# Substitutions in a minibinder against PdtaR

The target is the transcriptional regulatory protein PdtaR. Its binding site centres on a helix with a hydrophobic face and acidic residues at either end, flanked by loops that offer prolines and a tyrosine. The binder has 63 residues, arranged mainly as an N-terminal loop and two helices.

Target sequence: MSAEQNDTLLDGARVLVVEDEAAISMLLEDMLLDFGCTVVGPAARLATALEMARSETFEVAILDVNVAGEPIYPVAEAITERNLPIVFSTGYGGAGIREPFRDRPVVQKPFSQADLKRTLIAALAAARK

Starting binder sequence: SSFFDTDEEALREFERQYEELVELARREGPLPEILEQLRIVGQALVVVRRRRRRARARRRGGR

Every structure and binding effect described here is computed rather than measured. Each variant is made from and compared with the template, meaning the best design up to that point.

## E36T

Glu36, in the binder's second helix, hydrogen bonds to the backbone of target Tyr92 and lies against both that residue and Pro110. The predicted affinity conferred by E36T exceeds that of the template. Thr36 gives up the hydrogen bond and only grazes Pro110, so the contacts do not explain the gain. One possibility is that a charged group is costly to hold between these two rings. E36T is carried forward.

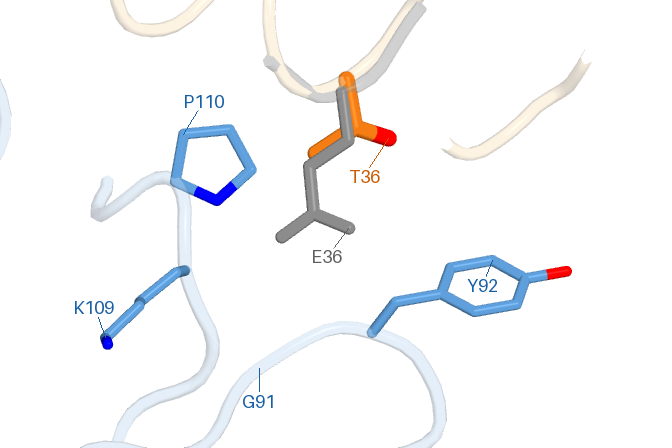
E36T with target Gly91, Tyr92, Lys109 and Pro110, showing the old side chain in gray, the new one in orange and target residues in blue. Each close-up shows one of several predicted models, with close polar atoms joined by dashes; the text counts only contacts that most of the models share.

## L11E + F14L

Both positions are in the binder's first helix. Leu11 has no lasting contact with the target, while Phe14 covers target Ala22, Ala23 and Met26. With L11E + F14L in place, predicted binding is weaker than for the template. Glu11 stays out of the interface, Leu14 no longer reaches Ala22, and binder Val47 loses Met26. Poorer coverage of the hydrophobic face is a plausible cause, although this variant cannot separate the two substitutions. Neither is kept.

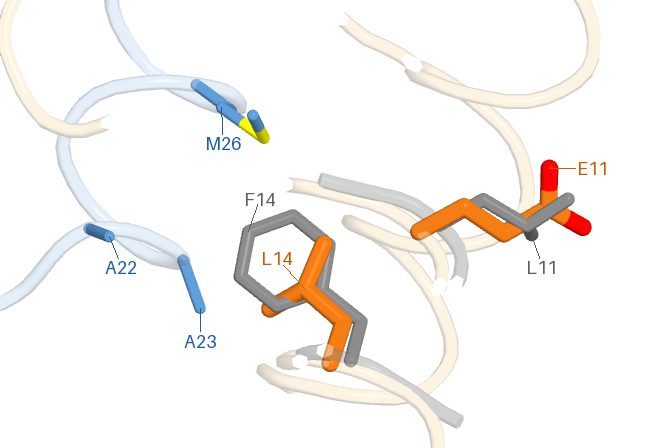
L11E + F14L with target Ala22, Ala23 and Met26.

## S1R

Ser1, at the tip of the binder's N-terminal loop, brushes target Glu29. Taken on its own, S1R appears to be binding-neutral in the prediction. Arg1 finds no stable partner despite the nearby acid, perhaps because the chain end is too mobile to hold a salt bridge. The template keeps Ser1.

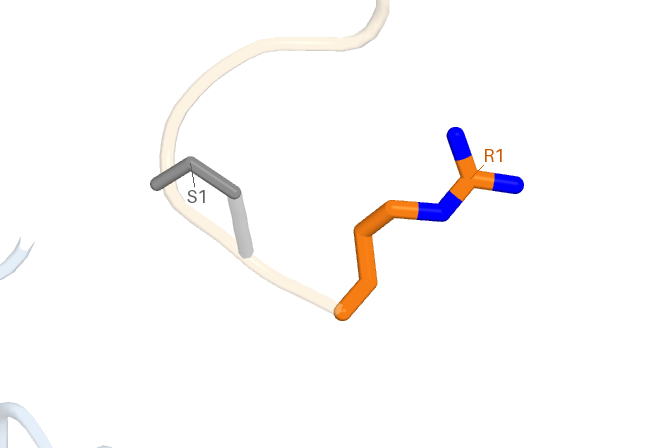
S1R with the two binders superposed and no target residue near enough to draw.

## F14M + R39W

Binder Phe14 sits over target Ala22, Ala23 and Met26, and Arg39 in the binder's second helix leans on target Pro110. Swapping in F14M + R39W is expected to leave a far weaker binder. The variant cannot be placed reliably on the target, so its contacts are unknown. Losing the ring at position 14, adding bulk at position 39, or both could be responsible. The pair is dropped.

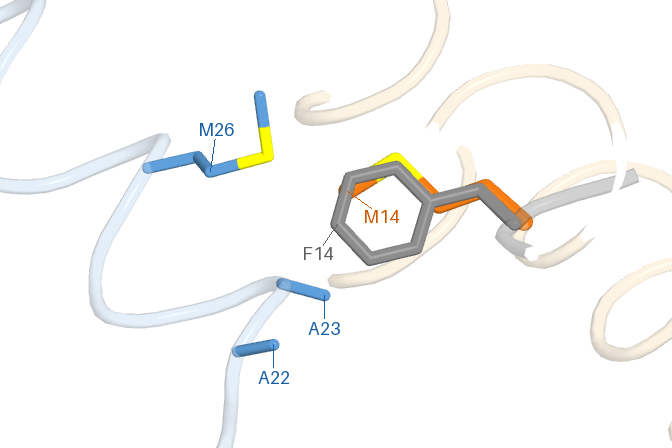
F14M with target Ala22, Ala23 and Met26.

## V41R

Val41, in the binder's second helix, makes only marginal contact with target Ala23. The computed affinity conferred by V41R trails that of the template. Arg41 forms a salt bridge with target Glu21, and the binder shifts on the site. Accommodating the long, charged side chain may cost more in overall fit than the ion pair returns. Val41 stays.

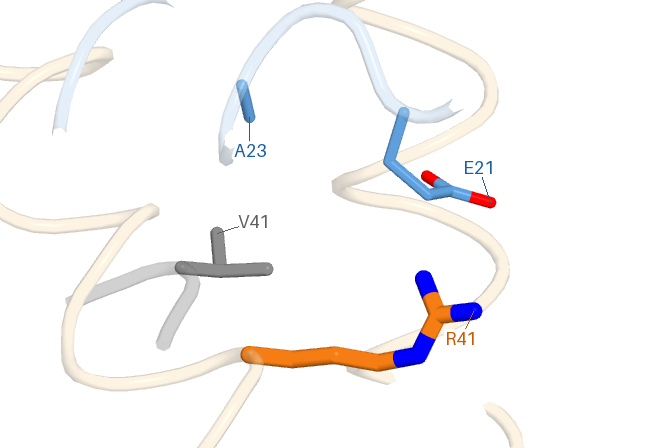
V41R with target Glu21 and Ala23.

## F14L

Here the only residue changed is binder Phe14, whose ring spans target Ala22, Ala23 and Met26. With F14L in place, modelled binding is far weaker than for the template. The binder shifts, Leu14 holds no steady contact, and binder Val47 again loses Met26. This suggests that the broad aromatic ring seats the binder in a way that a smaller hydrophobic group cannot. The loss is milder when L11E is also present, though Glu11 makes no contact that would explain why. Phe14 is retained.

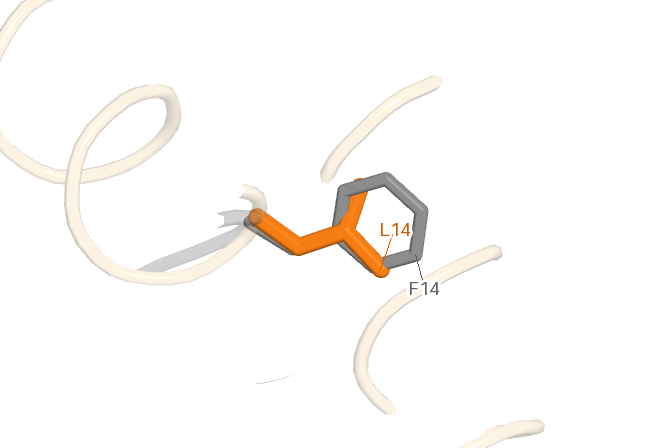
F14L with the two binders overlaid and no target residue within drawing range.

## V47K

Val47, in the binder's second helix, rests against target Met26 and Asp30. Taken on its own, V47K appears to strongly disfavor predicted binding. Lys47 does not pair with Asp30 or settle against any other target residue, and the binder adopts a different placement. A long, charged side chain probably fits poorly into the close packing around Met26. The substitution is discarded.

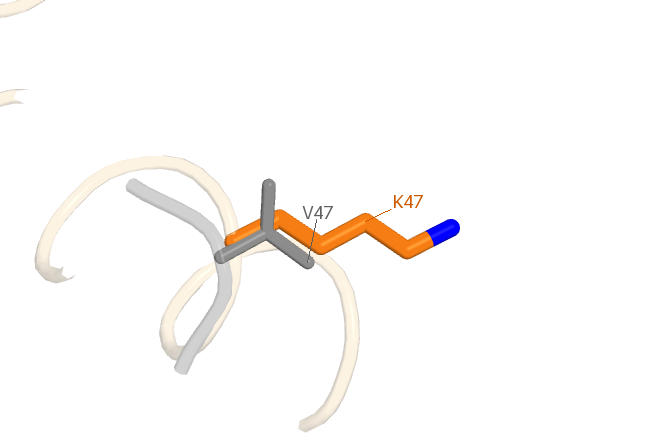
V47K with the two binders superposed and no target residue close enough to show.

## F4G

Phe4, in the binder's N-terminal loop, contacts target Ala22. Swapping in F4G is predicted to make the design a much weaker binder. No dependable bound arrangement emerges for this variant. Glycine both removes a hydrophobic side chain and frees the backbone, which might unsettle neighboring binder Phe3 and its broad contact with the target. The template keeps Phe4.

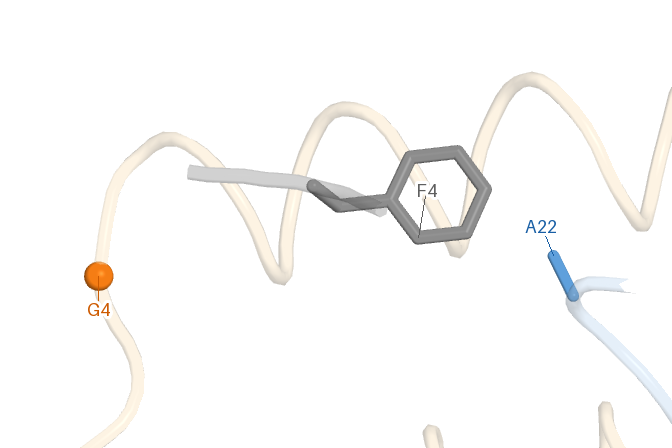
F4G with target Ala22, the variant overlaid on the template's pose.

## S2P

In the current template, Ser2 of the binder's N-terminal loop only skims target Pro42. The predicted affinity conferred by S2P exceeds that of the template. Pro2 nestles against target Pro42 and Ala44, although binder Arg39 loses its contact with target Pro110. The proline ring likely helps by adding nonpolar surface, and it may also stiffen the loop ahead of binder Phe3 and Phe4. S2P joins E36T in the template.

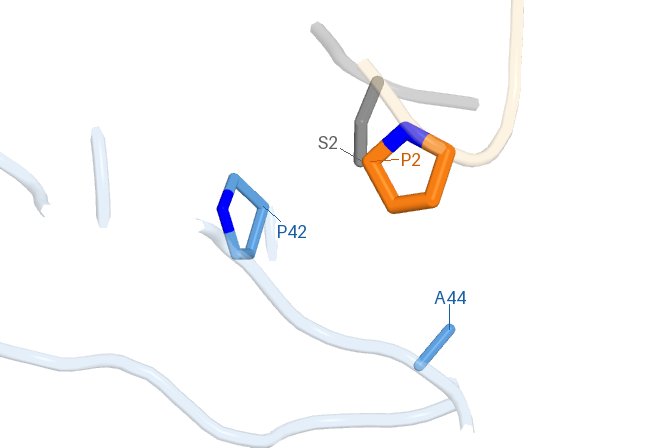
S2P with target Pro42 and Ala44.

## V48F

Val48, in the binder's second helix, is one of the residues surrounding target Met26. With V48F in place, computed binding is far weaker than for the template. Phe48 still touches Met26, but binder Val47 no longer does. The larger ring seems to crowd a cluster that is already well filled. Val48 stays.

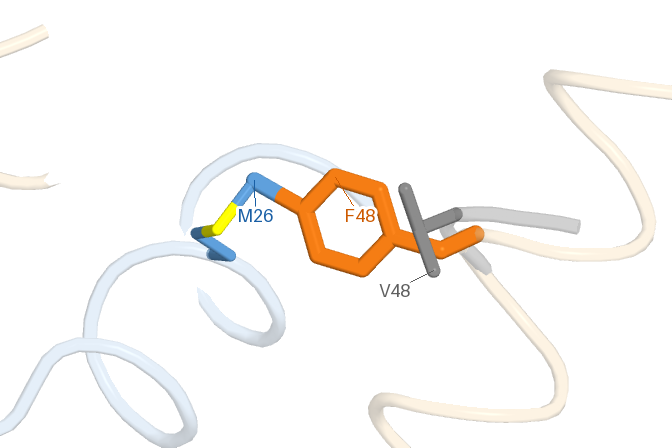
V48F with target Met26.

## T36I + R52I

In the binder's second helix, Thr36 now lies against target Pro110, while Arg52 has no persistent target contact. Taken together, T36I + R52I appear to favor binding in the prediction. Ile36 reaches target Tyr92 as well as Pro110, binder Arg39 regains Pro110, and Ile52 remains off the interface. The contacts suggest that a larger nonpolar side chain suits the space between the two rings, but neither substitution is tested alone, so the gain belongs to the pair. Both are carried forward.

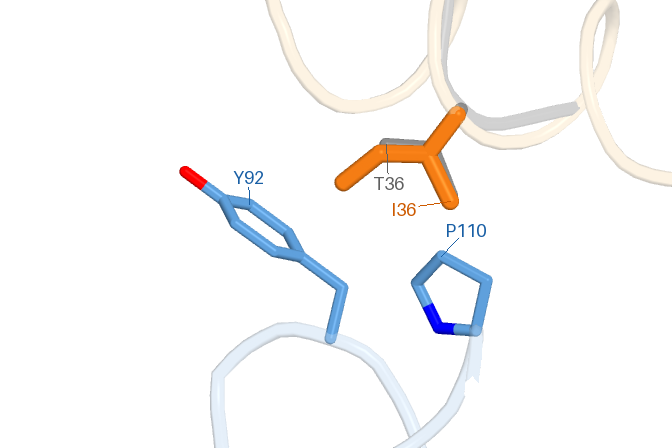
T36I with target Tyr92 and Pro110.

## Q43I

Gln43, midway along the binder's second helix, lies against target Leu27. Swapping in Q43I is expected to leave a far weaker binder. Although more hydrophobic, Ile43 scarcely reaches Leu27, and binder Glu33 loses a contact it makes with target Tyr92 in the template. A shorter side chain that branches near the backbone may lack the reach or shape needed here. Gln43 is retained.

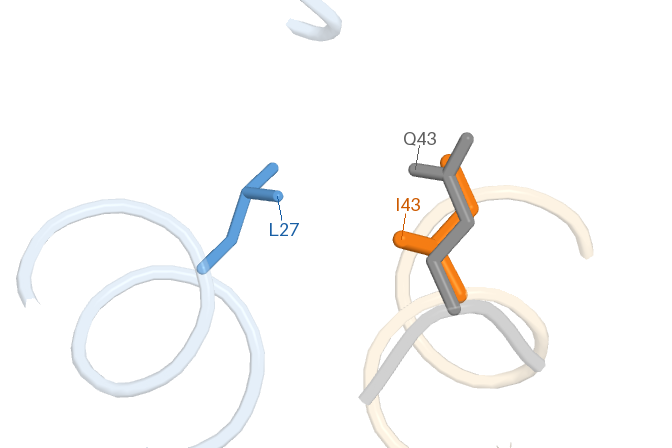
Q43I with target Leu27.

## A55R

Ala55 sits toward the end of the binder's second helix and has no regular contact with the target. The modelled affinity conferred by A55R roughly equals that of the template. Arg55 does not engage the target either, which probably explains why its size and charge matter so little. The template is unchanged.

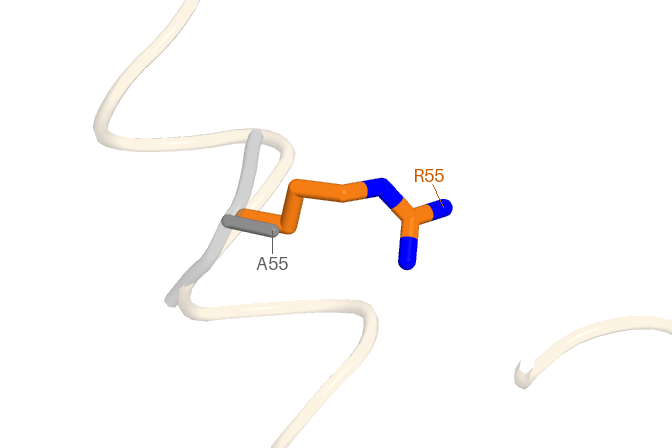
A55R, with no target residue near enough to draw.

## R39V + Q43F

On successive turns of the binder's second helix, Arg39 contacts target Pro110 and Gln43 contacts target Leu27. With R39V + Q43F in place, predicted binding is much weaker than for the template. Val39 falls short of the target, Phe43 keeps the Leu27 contact, and binder Glu33 parts from target Tyr92. Lost reach at position 39 and rigid bulk at position 43 are both plausible causes. Neither substitution is kept.

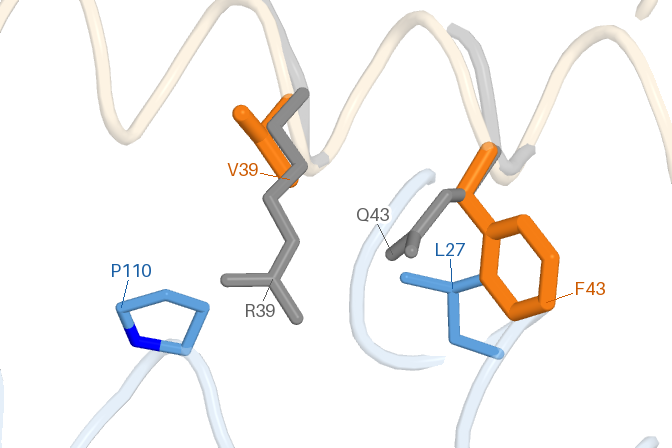
R39V + Q43F with target Leu27 and Pro110.

## P32F

Pro32, at the start of the binder's second helix, sits against target Tyr92. Taken on its own, P32F appears to strongly disfavor computed binding. Phe32 makes only glancing contact with Tyr92, and binder Ile40 loses target Ala23. Proline suits the first turn of a helix and stacks well on aromatic rings, so replacing it may disturb both the local fit and the seating of the helix. Pro32 stays.

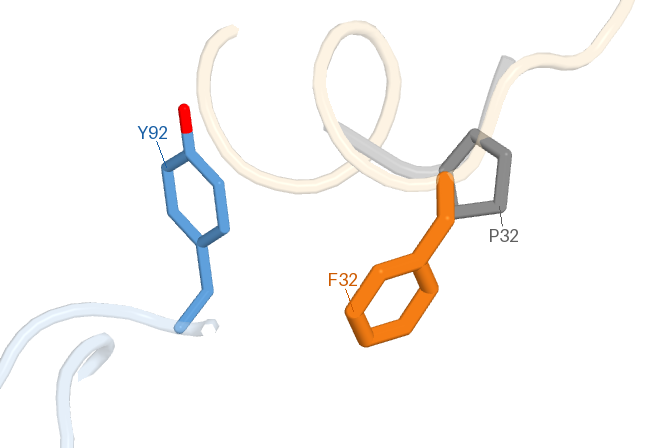
P32F with target Tyr92.

## R39Q

Binder Arg39 leans on target Pro110 without forming a salt bridge to the target. Swapping in R39Q is predicted to leave an about equally good binder. Gln39 preserves the Pro110 contact, suggesting that the side chain's methylene groups matter more here than its positive charge. The template keeps Arg39.

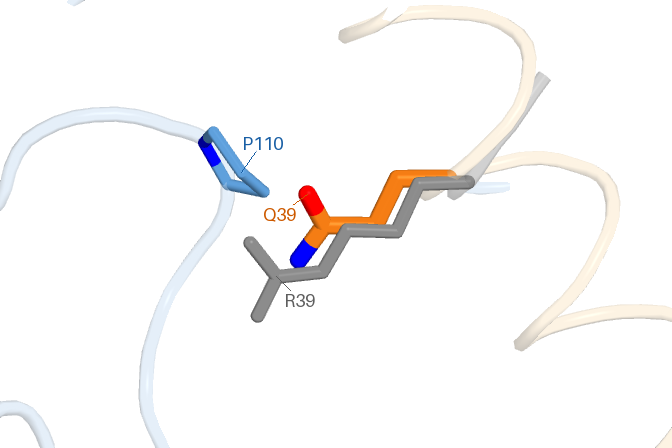
R39Q with target Pro110.

## V47A + V48I

Binder Val47 and Val48 both contact target Met26, and Val47 also meets target Asp30. The predicted affinity conferred by V47A + V48I trails that of the template. The new residues keep the same partners, binder Ala44 gains Met26, and binder Arg50 gains a salt bridge with target Asp34. At the other end of the helix, binder Glu33 loses target Tyr92. These mixed changes do not clearly explain the outcome, though redistributing bulk around Met26 may make the fit less snug. The pair is dropped.

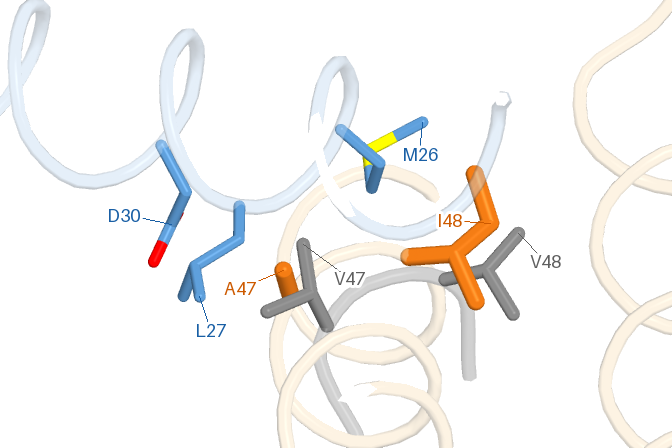
V47A + V48I with target Met26, Leu27 and Asp30.

## V47G

This substitution removes the side chain with which binder Val47 meets target Met26 and Asp30. With V47G in place, modelled binding is weaker than for the template. Gly47 retains only a faint contact with Asp30. Binder Phe4 and Ala10 now reach Met26, binder Arg51 replaces Arg50 as the salt-bridge partner of Asp30, and binder Ile40 loses target Ala23. The rearrangement apparently does not make up for the missing valine, and glycine may also destabilize the helix. Val47 is retained.

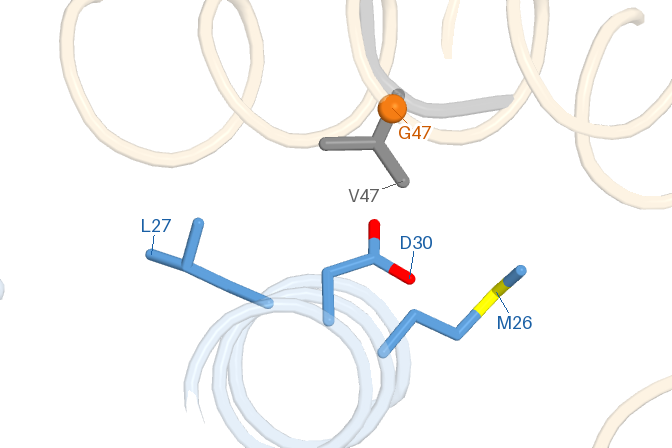
V47G with target Met26, Leu27 and Asp30.

## Q43E + G61R

Binder Gln43 contacts target Leu27, while Gly61 in the binder's C-terminal tail has no settled target contact. Taken together, Q43E + G61R appear to be binding-neutral in the prediction. Glu43 still lies against Leu27, and Arg61 stays clear of the interface. Glutamate has nearly the shape of glutamine, so the outcome is consistent with shape mattering more than charge at position 43, although offsetting effects cannot be excluded. The pair is not adopted.

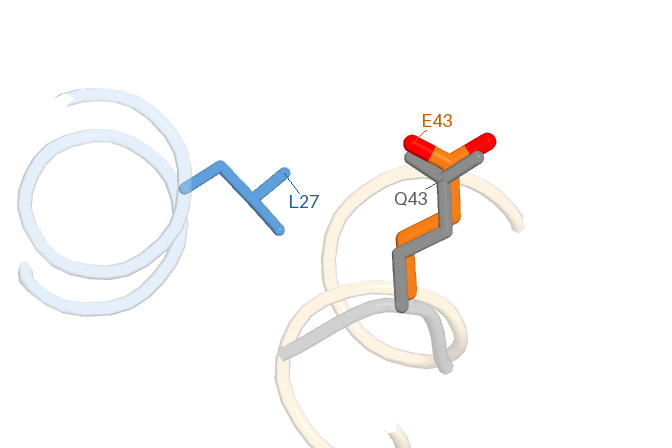
Q43E with target Leu27.

## The best design: S2P + E36I + R52I

The best design overall is the template produced by the T36I + R52I variant. It differs from the start by S2P + E36I + R52I, its predicted binding is far stronger, and its interface is modelled with confidence.

Final binder sequence: SPFFDTDEEALREFERQYEELVELARREGPLPEILIQLRIVGQALVVVRRRIRRARARRRGGR

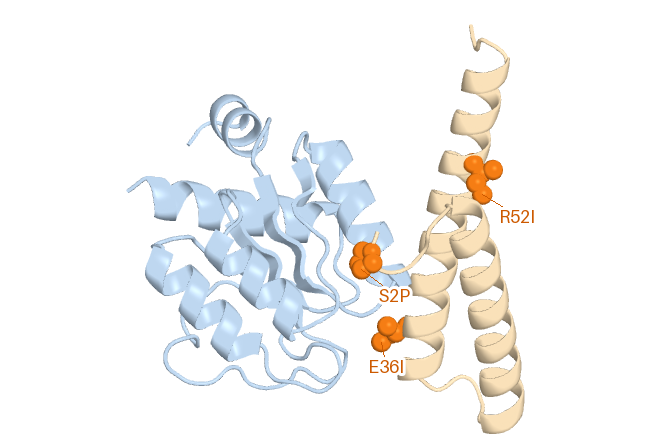
The whole final complex, with the target in pale blue, the binder in pale orange and side chains that differ from the start as orange spheres.

## What PdtaR wants from a binder

The predictions favor closely fitted nonpolar coverage of the target helix at Ala22, Ala23, Ile24 and Met26. The binder supplies this with aromatic Phe4 and Phe14 and compact valines at 47 and 48, alongside Ile40 and Ala44, which are not varied. Beside target Leu27, binder position 43 does best with a flexible side chain shaped like glutamine or glutamate.

At the flanking loops, the predictions favor binder Pro2 against target Pro42 and Ala44, and binder Pro32 against target Tyr92. Binder position 36 prefers an uncharged, branched residue near target Tyr92 and Pro110, while either arginine or glutamine at 39 can reach Pro110. Binder Phe3 and the salt bridge from binder Arg50 to target Asp30 are also part of the modelled interface, though neither is tested directly.

The predictions argue against shrinking binder Phe4, Phe14 or Val47, placing phenylalanine at 32 or 48, using isoleucine at 43, or introducing long, positively charged side chains at 41 or 47, even with target acids nearby. Extra arginines outside the interface bring no predicted benefit.